# Antibody mutations at the surface of an EthD family reductase

The target is an EthD family reductase from an Alphaproteobacteria bacterium. The antibody Fv meets a mostly helical site, bordered by loop and strand residues, where charged side chains lie among nonpolar patches.

Target sequence: MTHAFVVQLHIPAEHEAEFNRVYDTEHFPMLSKVPGVRSAARYRLEHSTVPGMQRYLTIYELDSPDVMKSAAWEKAGAYGDWATNIRPLLTSRHHSVFERIA

Starting Fv: VH: QVQLQQSGPRLVRPSQTLSLTCAISGDSSSIFSYSVSWIRQSPSRGLEWLGRTYSNSSGGDDYAVSVKSRITVNPDTSRNQFTLQLNSVTPEDTALYYCARPDLFGDSGNYYFDYWGQGTLVTVSS VL: QSALTQPASVSGSPGQSITISCTGTSSDVDKGILVSWYQQHPDKAPKVLLYEIRRRPSGVSSRFSGSKSGNTASLTISGLQAEDQADYHCSSFNVDLGFVFGGGTKLTVL

The two are predicted to dock like this:
């Protein structure tokens, strides 16, 4: 049974270019290669009925929720500039896990 | 609500194995595995992380280089416990030993320790 | 075993602000410094004050704040109170070494 790990992030406009550069070149590729990640995709917000919705979405399809509670996941998440330079600049983040039901 | 209760001997002889247990209670979760780390403290070295494992064995292990050849951390999920074994101890292993773990539902992952055991002072001497 | 360097002690008077530094060495290979700060009173386990350099867990006073410049993280305590007298430890996560701690800083409130 698979699960979706859904990450919703917001970053101030002045940091957006560096946020996307580090995410695309380091953070996203490193996490996508963790054992148990079946697929991953990043999205930018086009429209929401919720005022102030986070502008960036990442969805990881996982073999189980335990994939993101593993040493491999945590080392991948700590790699490079993301953990030290980007995460402190995020103004909003939501993490959700969904069980696949269809 | 999460509580970590430590147990184990307070005196160990050189060359023997130090064994400590960390029992976890008050956790009402959940679909998630979690890690438990062992950390020791001495006047000469301060706080020193020794290693961690996960409640689900697929999470893997990490050990500090300084003890990697002598240490094992094991989950016992049937008793909701984690054990530390440190082999071939010397008087330099005398320290106050803590178990510690992150919160399951924090937004930052497992990069800091929210919950700590009460500490167990272990003396290594003949 | 790279260590994080902290001053051995700092002191301040009630109501003042103080800052404790935590500096990584050049041997921190992967630059994966996720700095956290812990307060430890005598005969007590450490308690987390800050994570990810400046984030506060629920229930931690806004008098505790954090910052980073280059390879140095700082903990600032504003409006010092007598109960702030304790040891303070920084820690980081390194992908090759695991968790590392600074040597600790004793804060004396005069």
């Amino acid at each position: 049974m698979t699960h979706a790990f859904v990450v919703q992030l917001h970053i101030p406009a002045e940091h957006e270019a560096e946020f996307n550069r580090v995410y695309d070149t380091e953070h996203f590729p490193m996490l996508s290669k963790v054992p148990g990640v079946r697929s991953a995709a990043r999205y930018r917000l086009e429209h929401s009925t919720v005022p102030g919705m986070q502008r960036y979405l990442t969805i990881y399809e996982l073999d189980s929720p335990d994939v993101m509670k593993s040493a491999a996941w945590e080392k991948a998440g700590a790699y490079g500039d993301w953990a030290t330079n980007i995460r402190p600049l995020l103004t909003s983040r939501h993490h959700s896990v969904f069980e696949r039901i269809a | 609500q999460v509580q970590l209760q430590q147990s184990g001997p307070r005196l160990v002889r050189p060359s023997q194995t130090l064994s400590l247990t960390c029992a976890i209670s008050g956790d009402s979760s959940s679909i998630f595995s979690y890690s438990v780390s062992w950390i020791r403290q001495s006047p000469s070295r301060g706080l020193e992380w020794l290693g961690r494992t996960y409640s689900n064995s697929s999470g893997g292990d990490d050990y500090a280089v300084s003890v990697k050849s002598r240490i094992t951390v094991n989950p016992d999920t049937s008793r909701n416990q984690f054990t530390l074994q440190l082999n071939s101890v010397t008087p330099e292993d005398t320290a106050l030993y803590y178990c510690a773990r992150p919160d399951l539902f924090g937004d930052s992952g497992n990069y800091y320790f929210d919950y700590w055991g009460q500490g167990t002072l272990v003396t290594v001497s003949s | 075993q790279s260590a994080l360097t902290q001053p051995a002690s700092v002191s301040g008077s009630p109501g003042q602000s103080i800052t404790i530094s935590c500096t990584g060495t050049s041997s921190d290979v992967d630059k994966g410094i996720l700095v956290s700060w812990y307060q430890q009173h005598p005969d007590k386990a450490p308690k987390v004050l800050l994570y990810e350099i400046r984030r506060r867990p629920s229930g931690v006073s806004s008098r505790f704040s954090g910052s980073k410049s280059g390879n140095t993280a700082s903990l600032t305590i504003s409006g010092l109170q007598a109960e702030d007298q304790a040891d303070y430890h920084c820690s980081s996560f390194n992908v090759d070494l695991g968790f590392v701690f600074g040597g600790g800083t004793k804060l004396t409130v005069l």

All structures and binding effects here, however plausible, are computed rather than measured. Numbering is sequential along each chain. Binder residues are marked VH or VL, and unmarked residues are the target's. Each mutant is compared with the baseline, the best design so far.

## VH S108D

Q: The backbone of VH S108, in CDR-H3, hydrogen-bonds to target R87. Is the VH S108D mutant worse at binding than the starting baseline?

A: No, it is predicted to be better, and it becomes the baseline. The aspartate forms a salt bridge with R87, touches F5 and makes a backbone hydrogen bond to W73. Nearby, VH N110 shifts its side-chain bond from E74 to K69. Pairing with the arginine's charge probably drives the gain.

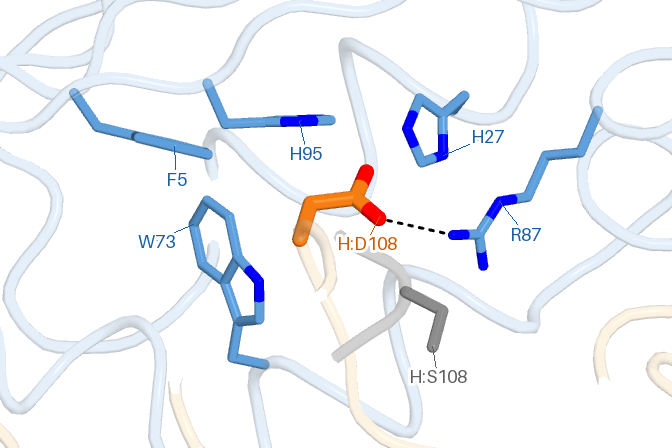
VH S108D near target F5, W73 and R87, with the old side chain gray, the new one orange and target residues blue. These views use one predicted model apiece and draw its polar contacts as dashes; a bond that most other predictions lack is treated as absent in the text.

## VH Y54D

Q: VH Y54, in CDR-H2, lies against target K69, S70 and A71 and hydrogen-bonds to E74 and the A71 backbone. So if I introduce VH Y54D, does binding go down?

A: Yes, predicted binding drops sharply, and the baseline stays. The mutant cannot be placed reliably on the target. Aspartate probably fails to replace the ring's packing and may also repel E74.

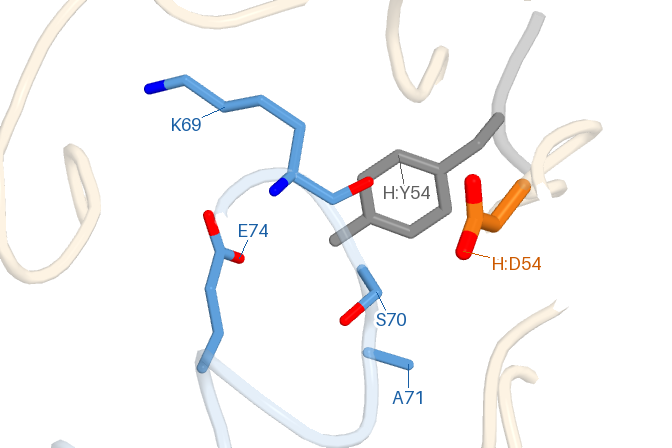
VH Y54D laid onto the baseline pose, beside target K69, S70, A71 and E74.

## VH N56S + VL V95P

Q: VH N56, in CDR-H2, touches and hydrogen-bonds to target D66, while VL V95, in CDR-L3, rests on K75 and A78. What happens to binding with VH N56S + VL V95P?

A: Binding probably improves, and both mutations are carried forward. Serine and proline keep the contacts of the residues they replace, so the contacts do not explain the gain.

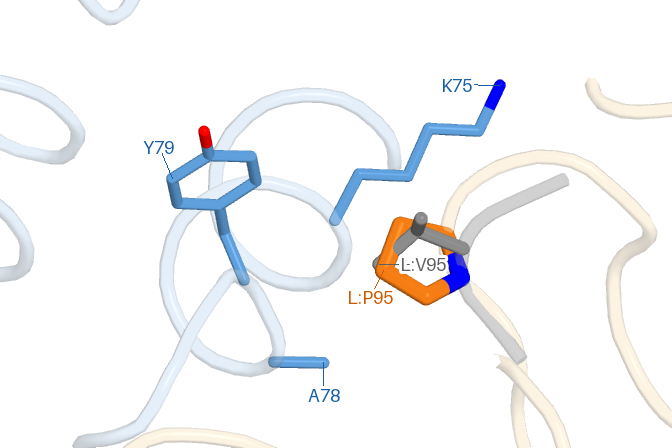
VL V95P beside target K75, A78 and Y79.

## VL F93I

Q: VL F93, in CDR-L3, sits against target K75 and A78. What would you expect VL F93I to do to binding strength, if anything?

A: Probably weaken it greatly, so phenylalanine stays. No dependable pose emerges. Isoleucine is also hydrophobic, which suggests that the ring's reach or flat shape matters on this helix.

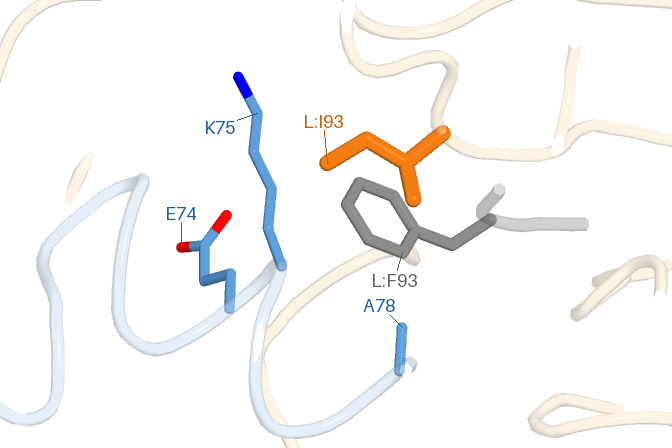
VL F93I with target E74, K75 and A78.

## VH R52L + VH Y111R

Q: VH R52, in CDR-H2, forms a salt bridge with target E74. VH Y111, in CDR-H3, leans on that glutamate and hydrogen-bonds to its backbone. How does VH R52L + VH Y111R bind compared with the baseline?

A: It is predicted to bind far more weakly, and neither mutation is kept. Its placement is uncertain. Disrupting the grip on E74 is a likely cause, though the two effects cannot be separated.

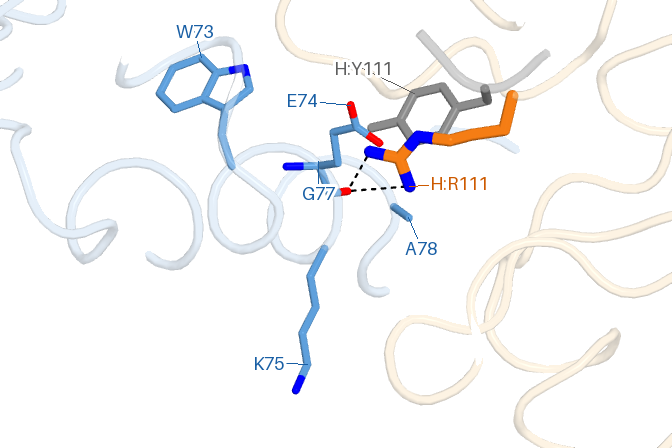
VH Y111R near target W73, E74, K75 and A78.

## VH Y54S + VH G59I

Q: In CDR-H2, VH Y54 covers target K69 through A71 and bonds to A71 and E74, while VH G59 pairs backbone to backbone with A71. If you tried VH Y54S + VH G59I, what would you anticipate?

A: A decline in predicted binding, so the baseline stands. Serine makes no lasting contact, and isoleucine trades the backbone bond for packing against D66 and K69. The salt bridge from VH D62 to K75 also disappears. Losing the hold around A71 probably outweighs the new packing.

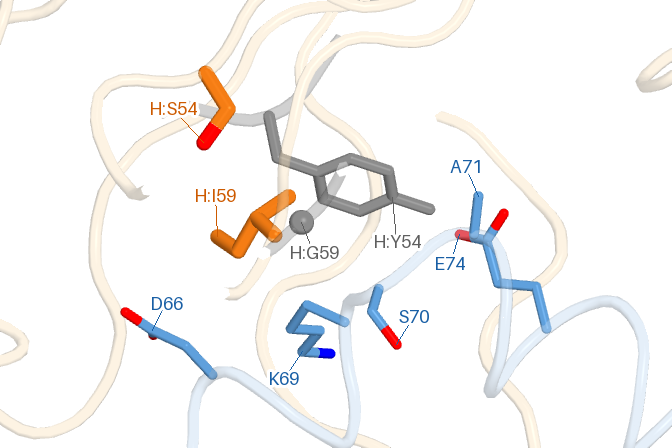
VH Y54S + VH G59I with target D66, K69, A71 and E74.

## VL G32I + VL I33A

Q: In CDR-L1, VL G32 has no stable target contact, and VL I33 touches target P88. Is VL G32I + VL I33A worse at binding than the baseline?

A: No, it is computed to be better, and both mutations join the baseline. The new isoleucine grazes T84, and the alanine settles on A83 and T84. VL L34 gains contact with R87, and framework VL K68 bonds to the T84 backbone, while VL K31 loses its backbone bond to T84. The loop may fit the helix better, but neither mutation alone can be credited.

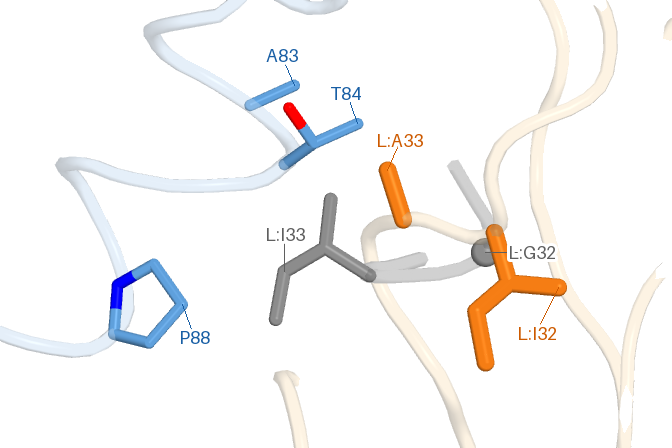
VL G32I + VL I33A beside target A83, T84 and P88.

## VH D107N + VL R55D

Q: VH D107, in CDR-H3, forms a salt bridge with target R93 and touches H95. VL R55, in CDR-L2, holds a like charge near R93. So if I introduce VH D107N + VL R55D, does binding go down?

A: No, it holds steady in the prediction, and the baseline is unchanged. Asparagine keeps the H95 contact, and the new aspartate only brushes R93. Both VH N107 and VL E52 lack the earlier bridges to R93, a loss that relief of repulsion may offset.

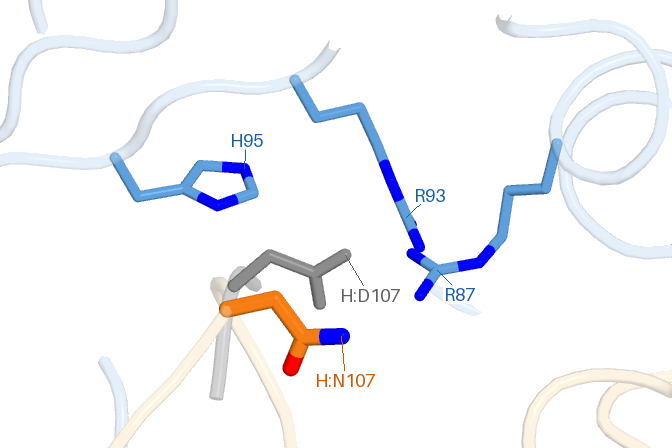
VH D107N near target R87, R93 and H95.

## VH G109F + VL R54Q

Q: VH G109, in CDR-H3, skims target W73 and E74. VL R54, in CDR-L2, rests on P88 and bonds to its backbone. What happens to binding with VH G109F + VL R54Q?

A: Binding probably stays level, and neither is adopted. Phenylalanine contacts target H27, L31, W73, E74, G77 and R87. Glutamine keeps the P88 bond but loses the packing, and VH Y54 loses its bond to E74. Gains and losses may cancel.

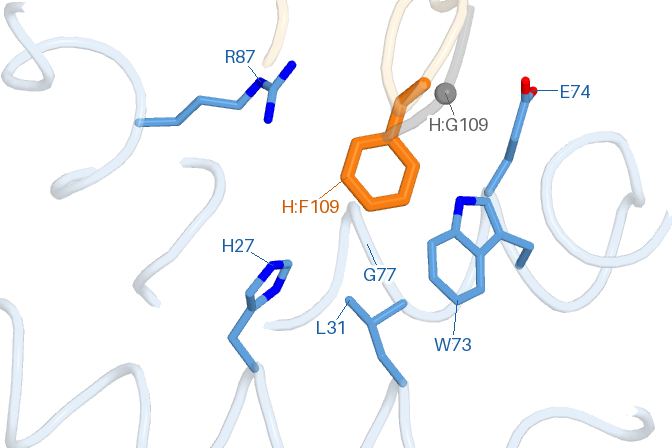
VH G109F among target H27, L31, W73, E74, G77 and R87.

## VH D107E + VL F93E

Q: VH D107 pairs with target R93 and touches H95, while VL F93 covers K75 and A78. What would you expect VH D107E + VL F93E to do to binding?

A: Probably weaken it severely, so both are set aside. There is no trustworthy pose to inspect. Given VL F93I, loss of the aromatic ring is the likelier cause.

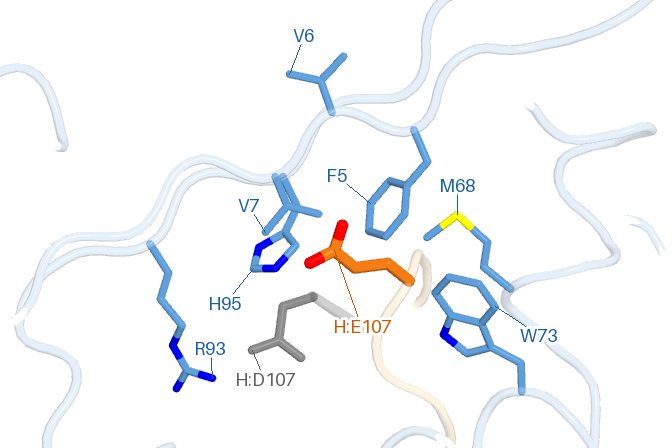
VH D107E laid onto the baseline pose, with target residues including W73, R93 and H95.

## VH Y111D + VL R55N

Q: VH Y111 lies on target E74 and A78 and bonds to the E74 backbone, while VL R55 sits near R93. How does VH Y111D + VL R55N bind compared with the baseline?

A: It is modelled as binding more weakly and is not kept. Aspartate gains a salt bridge to K69, but loses A78 and puts negative charge beside E74. Hydrogen bonds from VH Y54, VH D108 and VH N110 are lost, and VL N55 makes no steady contact. Disturbance around E74 seems the likeliest explanation.

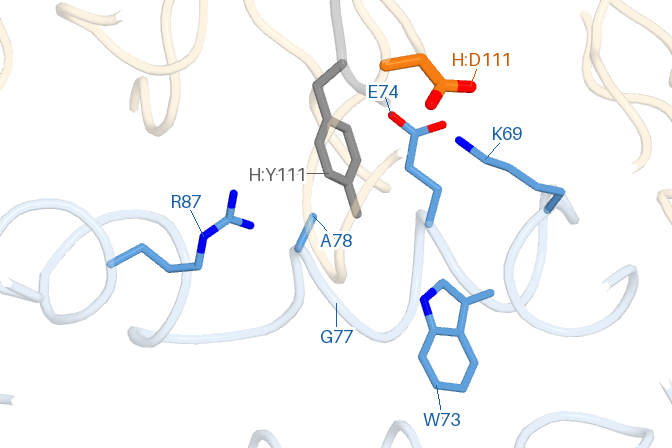
VH Y111D near target K69, E74 and A78.

## VL P95V

Q: VL P95 rests on target K75 and A78. If you restored valine with VL P95V, what would you anticipate?

A: Essentially no change in predicted binding, so proline stays. Valine covers the same residues, and either compact side chain seems adequate. This suggests that VH N56S supplied the earlier paired gain, although the baseline has changed since.

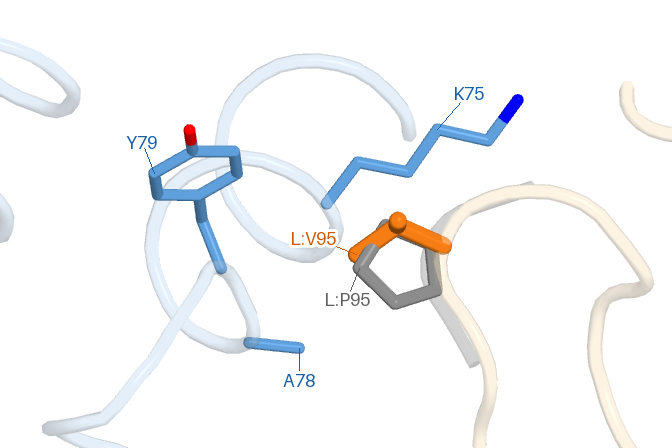
VL P95V beside target K75, A78 and Y79.

## VL I32N

Q: VL I32 makes only glancing contact with target T84. Is VL I32N worse at binding than the baseline?

A: Yes, it is predicted to be worse, and isoleucine remains. Asparagine touches Y79 and hydrogen-bonds with the G80 backbone, but VL A33 loses A83 and T84, and VL L34 loses R87. The new bonds may draw CDR-L1 away from a better packing arrangement.

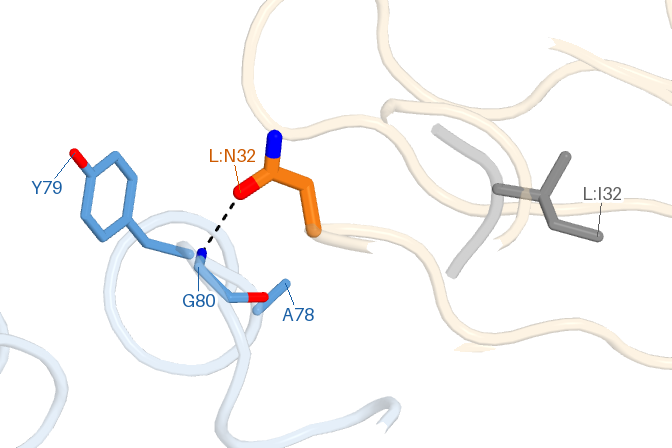
VL I32N with target A78, Y79 and G80, the old binder laid onto the new pose.

## VH G106A + VH D107E

Q: In CDR-H3, VH G106 just reaches target K69, and VH D107 contacts R93 and H95. So if I introduce VH G106A + VH D107E, does binding go down?

A: No, it is expected to hold steady, and the baseline stays. Alanine has no persistent contact. Glutamate keeps H95 and makes a backbone bond to K69 but loses the R93 bridge, which thus seems dispensable. This tolerance further implicates VL F93E in the earlier pairing.

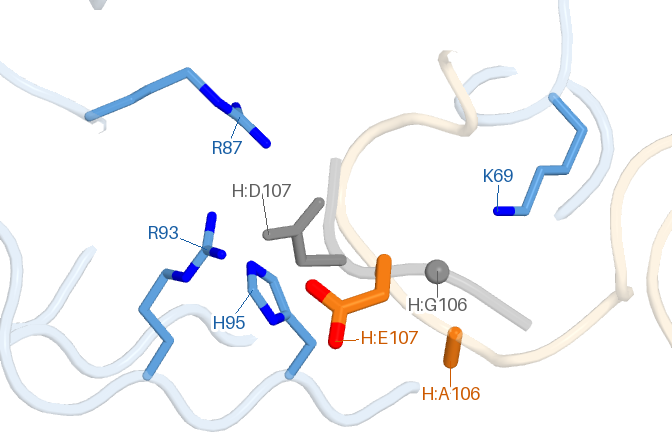
VH G106A + VH D107E near target K69, R87, R93 and H95.

## VL R55Y

Q: VL R55 places its positive charge close to target R93. What happens to binding with VL R55Y?

A: Binding probably stays level, so arginine is retained. Tyrosine lightly touches L90 and R93, and VH D108 gains contact with H95. The like-charge pairing apparently costs little.

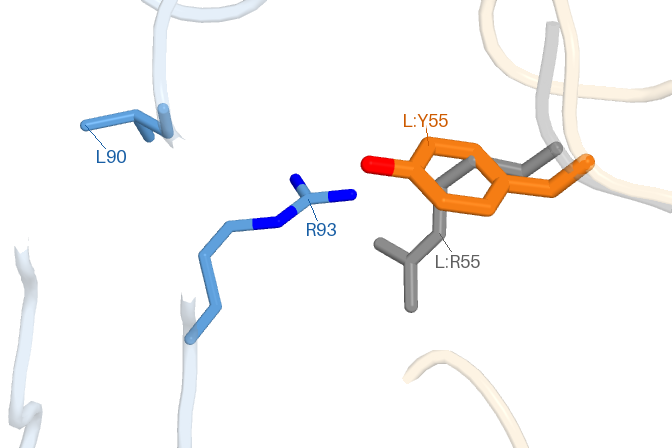
VL R55Y beside target L90 and R93.

## The final design and what the target favors

The best design carries VH N56S + VH S108D + VL G32I + VL I33A + VL V95P. It is predicted to bind far better than the start, with a confidently modelled interface.

Final Fv: VH: QVQLQQSGPRLVRPSQTLSLTCAISGDSSSIFSYSVSWIRQSPSRGLEWLGRTYSSSSGGDDYAVSVKSRITVNPDTSRNQFTLQLNSVTPEDTALYYCARPDLFGDDGNYYFDYWGQGTLVTVSS VL: QSALTQPASVSGSPGQSITISCTGTSSDVDKIALVSWYQQHPDKAPKVLLYEIRRRPSGVSSRFSGSKSGNTASLTISGLQAEDQADYHCSSFNPDLGFVFGGGTKLTVL

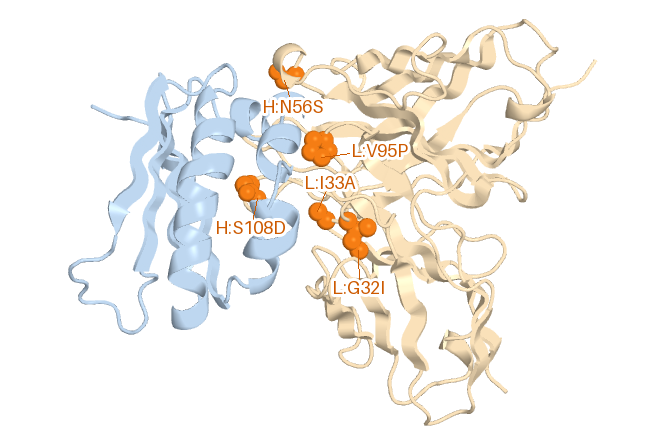
The final complex, with the target pale blue, the binder pale orange and side chains that differ from the start as orange spheres.

The predictions favor aromatic side chains at VH Y54, VH Y111 and VL F93, covering the target from K69 to A78, with VH R52 countering the charge of E74. Single mutations support VH Y54 and VL F93, whereas VH R52 and VH Y111 change only in paired mutants.

They also favor aspartate at VH 108 facing R87, probably serine at VH 56 facing D66, and isoleucine with alanine at VL 32 and 33, near A83 and T84. VL 95 accepts valine or proline, and VL 55 and VH 107 appear tolerant.

The changes to avoid, by these predictions, are removing the central rings, placing acidic side chains beside E74, and gaining hydrogen bonds in CDR-L1 at the expense of its packing.